Mutational review of a minibinder against a phosphohistidine phosphatase

The target was the 14 kDa phosphohistidine phosphatase from Perkinsus olseni, possibly a single domain of it.

Target sequence: MSSYRATEGPTTNASDQAAAAAIRERSAASGAATNAEGEGSLLNKVASEAYRTMPGVEFDGGAFDWNSDNTFKYVLMEADDPDDGGKCRHLVRGLTWAEYHQESAAPTIDELEAAGLRWRILGGGRIKYNAERKSLHIYGHRQ

Starting binder sequence: DDNDPENILTKSFAIKAEDKDGNKVTIYVDIEYRKISGKYSVIIENVPKELIPRMIQVVLSIFALPKITQASLDLLERKLREVVN

Structure prediction before any mutation:
């Protein structure tokens, strides 16, 4: 029995699905898929603890003090436990000046992979902060 | 066309708050989302420093939703007000 093309194609999720596929290809190329099948239940205990204790939002490794003007490149990412597909967490990582968006997330990606967690890049952009006006400009794009 | 007004969602509002000393502070928020390109822009003025990480998290969590509509921007307003209060 076929699942219908109508369920695959016509929703607003189609553009989101294309964006997610592109992010998934980049994630797979970076090695996120290597933790798949044989270790899931043992790693879940360790992974769940590391997952719960990670900061949700972190800029310059937590060092930025918001007292000066700056511009960050950030990524928005999702981390999930492959053995518990109902749990995921959104993480934001930014660096003052990075050539590639993934540079902002590299230490977090290393930590997630060491814990056996999957990760995906959902999008990215820039945050511009003006200290005199106490102004945040958060901008970017989603797919 | 990405610049056609029918393809651009906007919302602007102000949040009135008090700092620890009882001084009144008004936080201004301007939201724009372009439906065709998926580009978003949020400007928040007069943000207390201690609230910055939570406001960033709230904004970006909304734009991580599968679909963005005017209701999504209304939800963002409610969540930003919760951060302040």
């Amino acid at each position: 029995m076929s699942s219908y093309r109508a369920t695959e194609g016509p929703t607003t999720n189609a553009s989101d699905q294309a964006a997610a596929a592109a992010i998934r290809e980049r994630s797979a190329a970076s090695g996120a898929a290597t933790n798949a099948e044989g270790e899931g239940s043992l790693l879940n205990k360790v992974a769940s603890e590391a997952y719960r204790t990670m900061p949700g939002v972190e800029f310059d490794g937590g060092a930025f003090d918001w007292n000066s003007d700056n511009t960050f490149k950030y990524v928005l990412m999702e981390a999930d436990d492959p053995d518990d597909g109902g749990k995921c967490r959104h993480l934001v990582r930014g660096l003052t000046w990075a050539e590639y968006h993934q540079e902002s997330a590299a230490p977090t990606i290393d930590e997630l992979e060491a814990a056996g967690l999957r990760w995906r890049i959902l999008g990215g952009g820039r945050i511009k902060y003006n200290a005199e006006r106490k102004s945040l400009h958060i901008y970017g794009h989603r797919q | 066309d990405d610049n056609d007004p029918e393809n651009i969602l906007t919302k602007s509002f102000a949040i009135k708050a008090e700092d620890k000393d009882g001084n009144k502070v008004t936080i201004y928020v301007d939201i724009e989302y372009r439906k065709i390109s998926g580009k978003y822009s949020v400007i928040i003025e007069n943000v207390p420093k201690e609230l910055i990480p939570r406001m960033i998290q709230v904004v970006l969590s909304i734009f991580a939703l599968p679909k963005i509509t005017q209701a999504s921007l209304d939800l963002l307003e409610r969540k930003l007000r919760e951060v302040v209060n």

All structures and outcomes described here came from computation, and none has been checked by experiment.

The first candidate combined Gln57→Glu, Leu60→Gly and Ala64→Thr in the binder's helix and was predicted to bind about as well as the starting design, which remained the working design. Glycine gave up the leucine's hydrophobic contact with the target's Tyr74, Val92 and Ile138. Thr64 settled against target Leu76 and Leu122, and Glu57 moved from target Val57 to His90. The pose also shifted, bringing binder Lys16 to target Thr7 and Glu8, and these gains may have offset the loss.

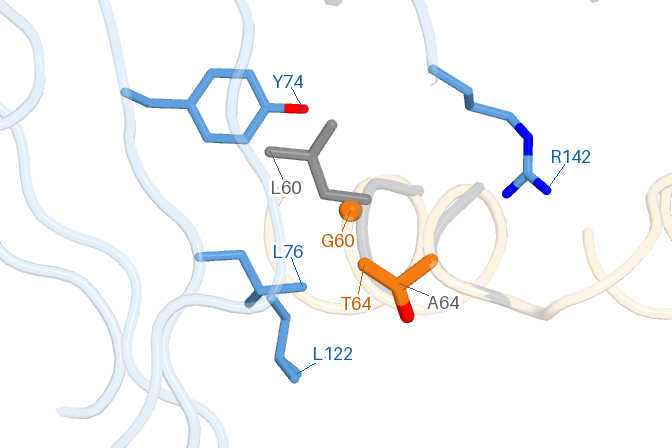
Ala64→Thr and Leu60→Gly near target Tyr74, Leu76, Leu122 and Arg142, with old side chains gray, new ones orange and target residues blue. These views use one predicted model apiece and draw its polar contacts as dashes; the description keeps to bonds found in a majority of the models.

Tyr40→Phe and Ile43→Val, in the binder strand that paired with the target's sheet, made no appreciable difference in silico. Phe40 could not hydrogen-bond to target Tyr74, but it kept the backbone bond to Gly140 and still lay along Tyr139 to His141. The shorter Val43 still reached target His137. Neither the hydroxyl nor the extra carbon seemed necessary.

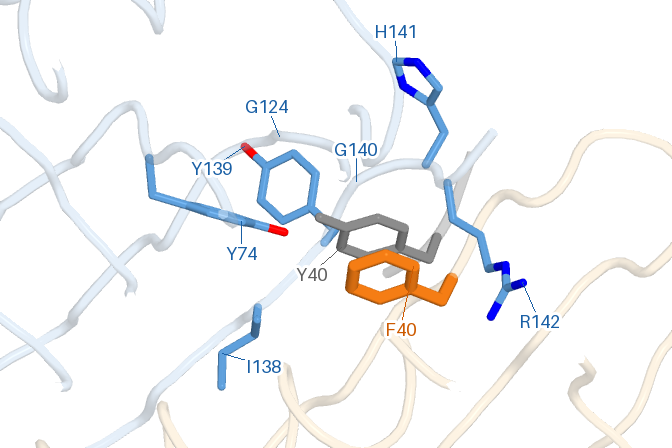
Tyr40→Phe beside target Tyr74 and Tyr139 to His141.

The next candidate carried Glu45→Leu, Ser61→Pro and Leu65→Val, which were predicted to be tolerated. Leu45 traded a salt bridge with target Arg133 for contact with Ser135, suggesting that the charge pair was dispensable. Pro61 met target Val57, and Val65 preserved the backbone hydrogen bond to Arg142. The working design stayed as it was.

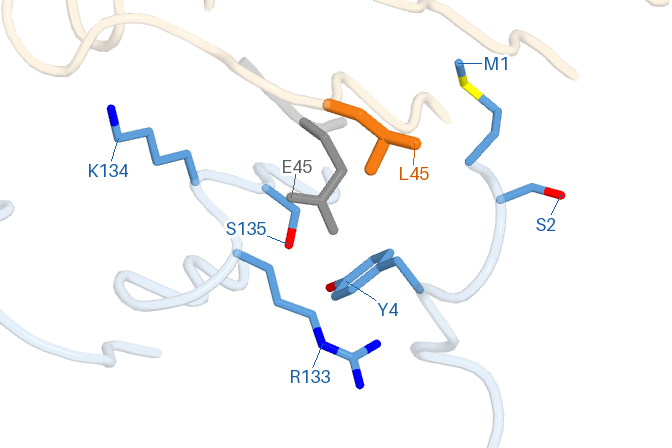
Glu45→Leu near target Arg133, Lys134 and Ser135.

With Lys39→Glu and Gln57→Glu, predicted binding was essentially unchanged. Strand position 39 only grazed target Gly140 and His141 with either charge, and Glu57 rested against target Val57 as the glutamine had. A shift in pose brought binder Ser12 to target Gln17, Ala20 and Ala21, with no net benefit.

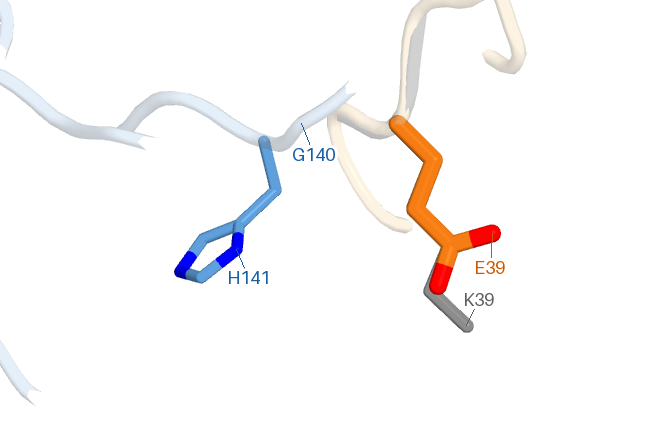
Lys39→Glu near target Gly140 and His141, with the old binder overlaid on the new pose.

Tyr40→Gln together with Val47→Asp was predicted to be severely damaging. The model could not place this binder reliably, so its contacts were unknown. Val47, in the loop after the pairing strand, had touched target Leu136 and bonded through its backbone to Lys134. Putting a carboxylate against a leucine was plausibly costly, although the loss of the ring at position 40 could also have contributed.

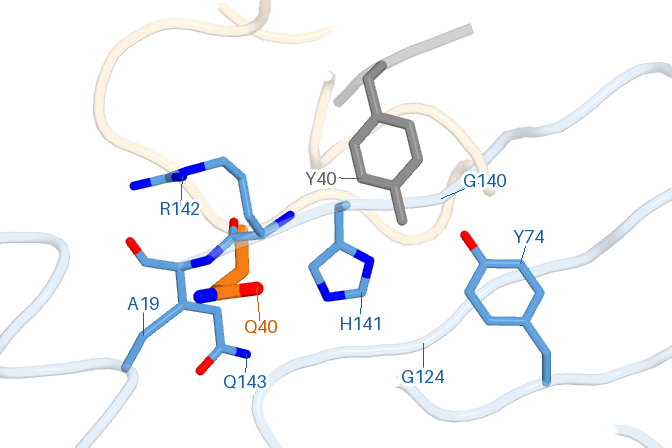
Tyr40→Gln near target Tyr74 and Gly140 to Arg142, with the variant overlaid on the earlier pose.

A candidate with Phe63→Leu and Ile68→Ala performed on a par with the working design in silico. Both positions had contacted target Arg142, and neither smaller residue held a steady contact. In the shifted pose, binder Tyr33 and Pro66 also let go of the arginine, while the backbone of Ala64 picked it up. The contacts around Arg142 appeared able to rearrange at little cost.

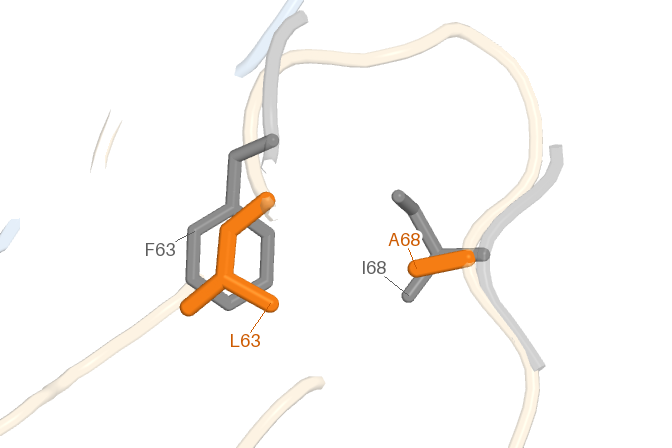
Phe63→Leu and Ile68→Ala, with the old binder overlaid on the new pose and no target residue close enough to draw.

Lys39→Asp with Phe63→Tyr was predicted to bind better and became the working design. Asp39 formed a hydrogen bond to target His141, which the lysine had only brushed, and Tyr63 kept the backbone bond to Arg142. Binder Tyr40 and Ala64 gained contact with target Arg142 and His90, respectively. The short carboxylate may have suited the histidine, but the two mutations were not tested apart.

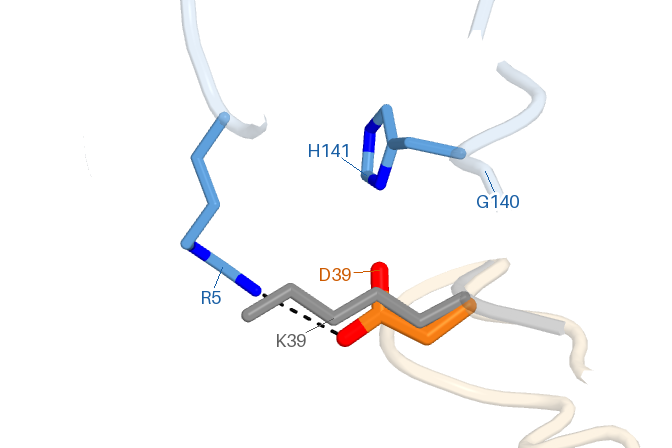
Lys39→Asp beside target Arg5, Gly140 and His141.

Leu60→Trp, Tyr63→Phe and Leu65→Val together underperformed the working design in silico. Trp60 spread over target Val57, Phe59, Tyr74, Val92 and Ile127, but the pose shifted. Positions 63 and 65 lost their backbone bonds to target Arg142, and binder Tyr33, Pro66 and Ile68 lost touch with it too. The bulky indole may have displaced this end of the helix.

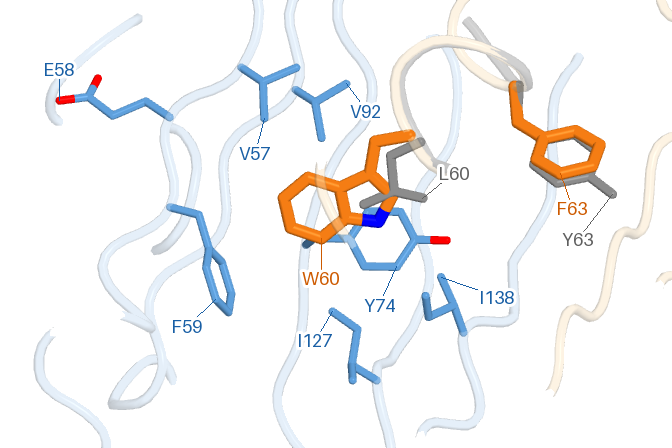
Leu60→Trp and Tyr63→Phe with target Val57, Phe59, Tyr74, Val92 and Ile127, the old binder overlaid on the new pose.

The pair Tyr40→Leu and Glu45→Lys was predicted to be advantageous and was carried forward. Leu40 kept only the backbone bond to target Gly140, and Lys45 gave up the salt bridge to Arg133 and a hydrogen bond to Ser135. Binder Tyr63, however, now lay against target Tyr74 and Leu76 and took over the hydrogen bond to Tyr74. Removing one tyrosine had apparently made room for the other, although the contribution of Lys45 was not isolated.

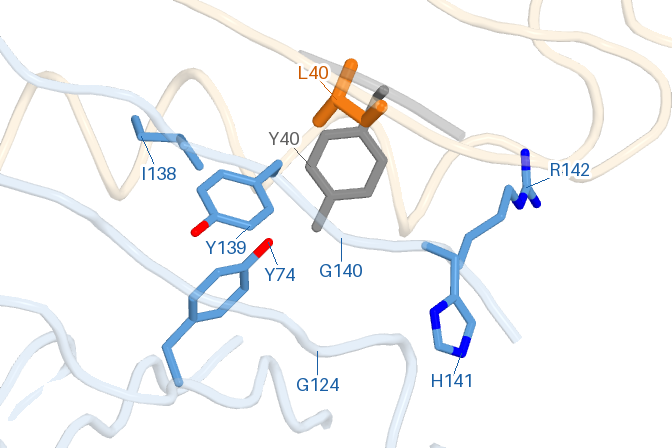
Tyr40→Leu near target Tyr74 and Ile138 to Arg142.

Ser12→Lys, Leu40→Glu and Lys49→Pro left predicted binding about level, and the working design was retained. Position 12 had no lasting target contact before or after, and Glu40 lost the backbone bond to target Gly140. Pro49, at the start of the helix, gave up the lysine's close contact with target Trp66 and its hydrogen bond to Asn67. Binder Tyr63 also left target Tyr74. The contacts did not explain why these losses cost so little.

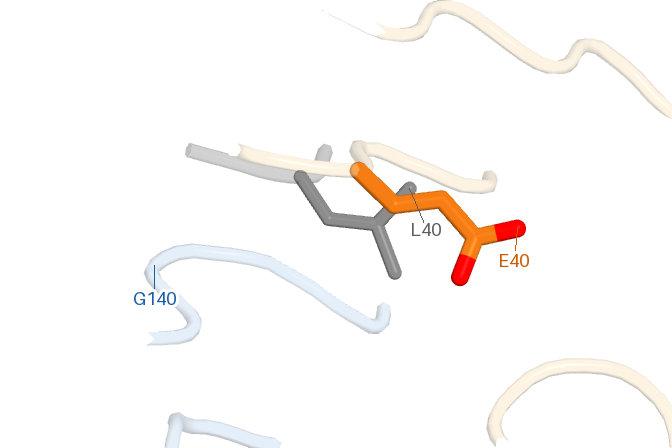
Leu40→Glu next to target Gly140.

The candidate bearing Val47→Ile and Gln57→Glu was predicted to bind worse. Ile47 reproduced the valine's backbone bond to target Lys134 and its contact with Leu136, while Glu57 stayed against target Val57. With the same contacts on both sides of the comparison, the decline had no evident structural cause.

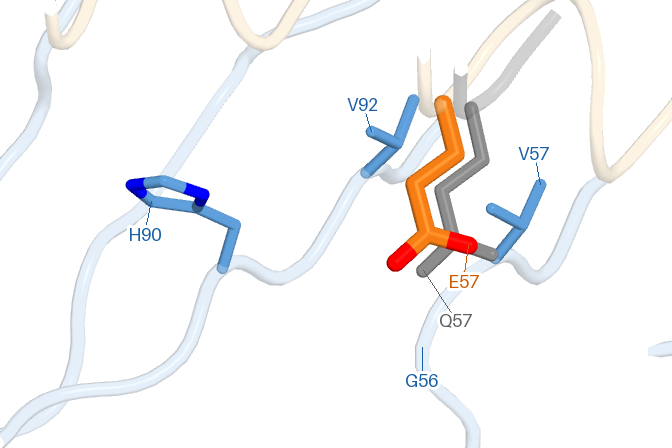
Gln57→Glu near target Val57, His90 and Val92.

Leu40→Ile and Tyr63→Ile were tolerated in the prediction, without improving on the working design. Ile40 retained the backbone pairing with target Gly140. Ile63 still touched target Tyr74 but lost the tyrosine's hydrogen bonds to Tyr74 and His141. As the pose shifted, binder Tyr33, Gly38 and the backbone of Ile63 engaged target Arg142, perhaps compensating.

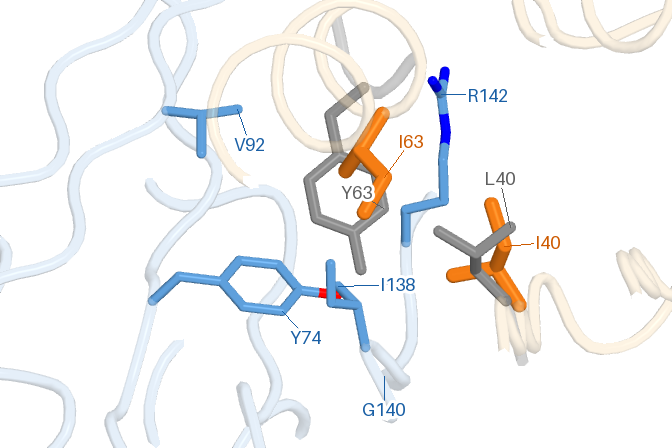
Tyr63→Ile and Leu40→Ile near target Tyr74, Val92, Gly140 and Arg142, with the old binder overlaid on the new pose.

Val59→Met with Leu60→Tyr underperformed by a wide margin in silico. Met59 touched target Ile138 as the valine had. Tyr60 reached target Leu76 and Ile138 and hydrogen-bonded to Tyr74, while binder Tyr63 lost its hold on Tyr74 and Ile56 lost target Ile127 in the shifted pose. As with tryptophan, a large ring at position 60 seemed to crowd the helix face, though the longer methionine might have shared the blame.

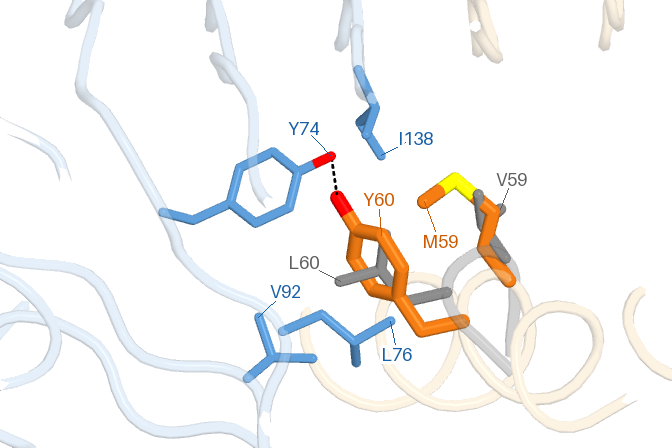
Leu60→Tyr and Val59→Met among target Tyr74, Leu76, Val92 and Ile138, with the old binder overlaid on the new pose.

Predicted binding worsened with Tyr63→Phe and Lys67→His. Phe63 stayed against target Tyr74 and Leu76 but, lacking a hydroxyl, made no hydrogen bond to Tyr74. His67, in the following loop, dropped a marginal contact with target Arg142. The pose shifted, and binder Val47 came away from target Leu136. Since position 67 had contributed little contact, the phenylalanine was the likelier cause.

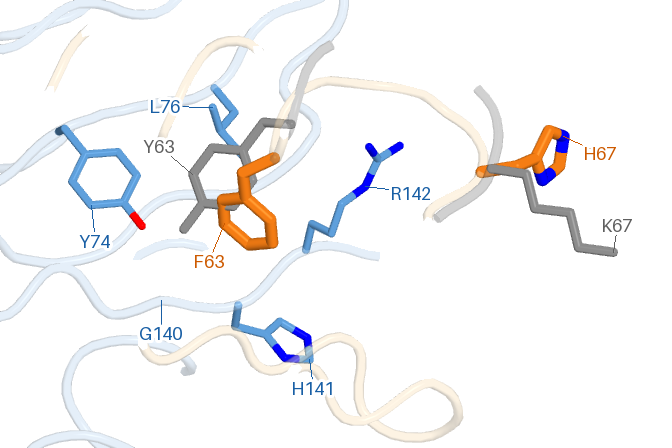
Tyr63→Phe and Lys67→His near target Tyr74, Leu76 and Arg142, with the old binder overlaid on the new pose.

Combining Leu40→Phe with Tyr63→Phe gave a candidate that underperformed in silico. Phe40 restored aromatic contact along target Tyr139 to His141, but Phe63 withdrew from Tyr74 and Leu76, leaving just a backbone bond to Arg142. Binder Val47 again lost target Leu136. This fitted the idea that rings at positions 40 and 63 competed for space, with tyrosine at 63 making better use of it.

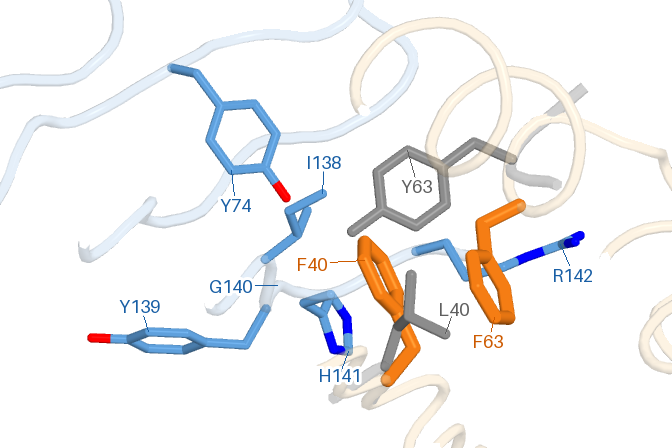
Tyr63→Phe and Leu40→Phe near target Tyr74 and Ile138 to Arg142, with the old binder overlaid on the new pose.

Ile56→Glu and Leu65→Ile were predicted to be damaging. Ile56 had sat among the target's Phe59, Trp66, Ile127 and Leu136, and of these the glutamate reached only Ile127. Ile65 kept the backbone bond to target Arg142. Introducing a charge into this hydrophobic cluster was therefore the more plausible source of the penalty.

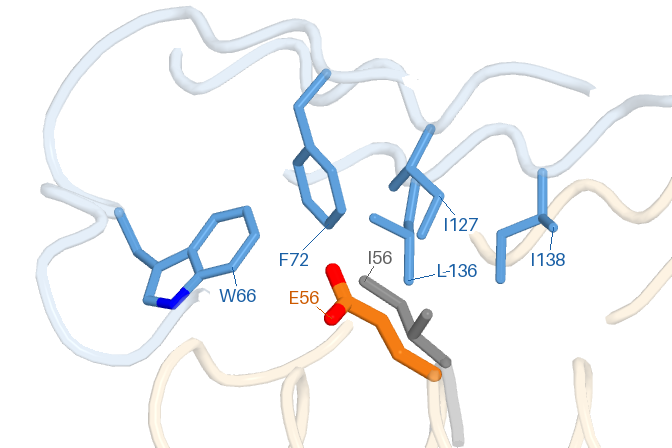
Ile56→Glu among target Trp66, Ile127 and Leu136, with the old binder overlaid on the new pose.

A candidate with Asp39→Ser, Val47→Ile and Gln57→Glu outperformed the working design in silico and replaced it. Ile47 kept the contacts with target Lys134 and Leu136, and Glu57 eased away from target Val57. Binder Gly38 paired with target Arg142, Pro53 met Gly61 and Leu60 reached Val57, while Tyr63 lost His141. The mutations at 47 and 57 had underperformed on their own, so Ser39 made the difference in this background. Its own contacts did not show why, since it only skimmed target Gly140 and His141, as Asp39 had done since position 40 became leucine.

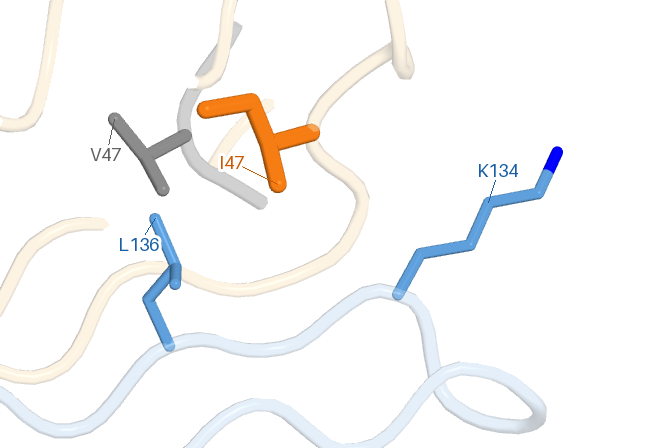
Val47→Ile beside target Lys134 and Leu136.

Ile44→Ser, Ile47→Met and Ile52→Trp were predicted to be neutral overall and were not adopted. The binder took a different pose, in which the backbone of Ser44 bonded to target Lys134 instead of Leu136, and Met47 made no persistent contact. Trp52 kept the isoleucine's contacts with target Trp66, Tyr129 and Leu136 and added Phe64 and Lys134. Its broader surface may have made up for the disturbed strand pairing.

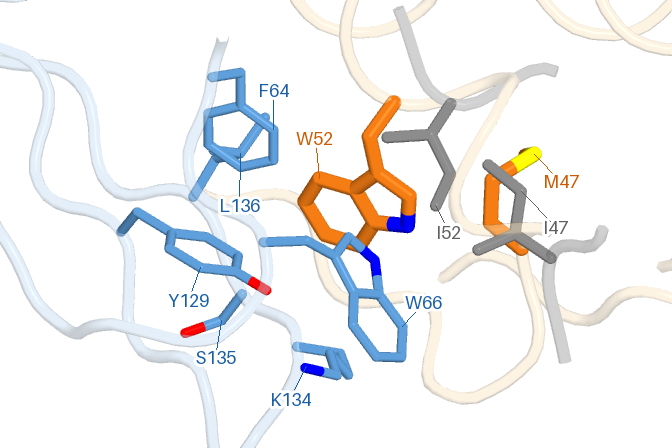
Ile52→Trp and Ile47→Met near target Phe64, Trp66, Tyr129 and Leu136, with the old binder overlaid on the new pose.

Leu40→Asn with Lys49→Val was predicted to bind much like the working design, which stayed in place. Asn40 maintained the strand pairing and added hydrogen bonds to the backbone of target Gly140 and His141. Val49 still touched target Trp66 but could not bond to Asn67. The pose shifted, and binder Ser37 and Gly38 lost their bonds to target His141 and Arg142, so gains and losses seemed to cancel.

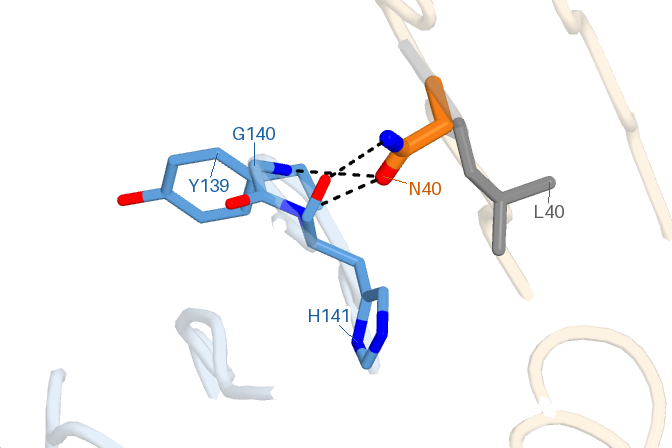
Leu40→Asn beside target Tyr139, Gly140 and His141.

The best design overall carried Lys39→Ser, Tyr40→Leu, Glu45→Lys, Val47→Ile, Gln57→Glu and Phe63→Tyr. It was predicted to bind far better than the starting design, and its interface was modelled with confidence.

Final binder sequence: DDNDPENILTKSFAIKAEDKDGNKVTIYVDIEYRKISGSLSVIIKNIPKELIPRMIEVVLSIYALPKITQASLDLLERKLREVVN

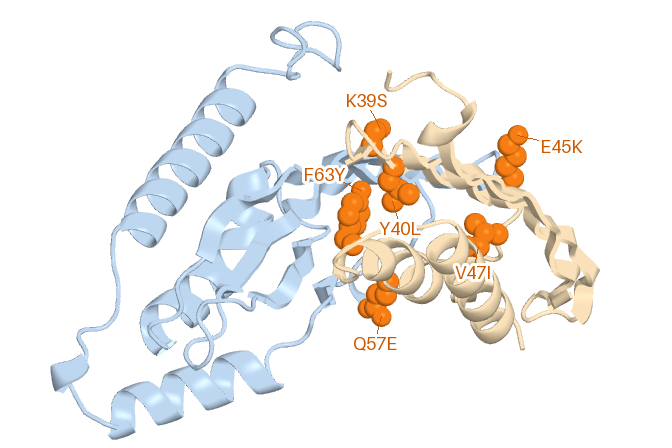
The final complex, with the target pale blue, the binder pale orange and side chains that differ from the start as orange spheres.

The predictions favored a binder that extended the target's sheet and laid a hydrophobic helix beside it. Binder residues 38, 40, 42, 44, 46 and 47 paired through their backbones with the target strand from Arg142 back to Lys134, while Ser41 and Ile43 met His137. Position 40 accepted varied side chains, but did best without a ring once Tyr63 was present. Serine was preferred to aspartate at 39 in the final background, and position 45 needed no salt bridge to target Arg133.

On the hydrophobic side, the models favored valine or isoleucine at 47 against target Leu136, and nonpolar residues at 52 and 56 against target Phe59, Trp66, Ile127, Tyr129 and Leu136. Val59 covered target Ile138, a medium-sized leucine at 60 suited target Val57, Tyr74 and Val92, and tyrosine at 63 could both lie against target Tyr74 and hydrogen-bond to it, though isoleucine was tolerated there alongside Ile40. The loop at 65 and 66 held target Arg142 through its backbone. Although each was tested only alongside other mutations, the choices that the predictions argued against were acidic residues at 47 or 56, large aromatics at 60, and a return to phenylalanine at 63.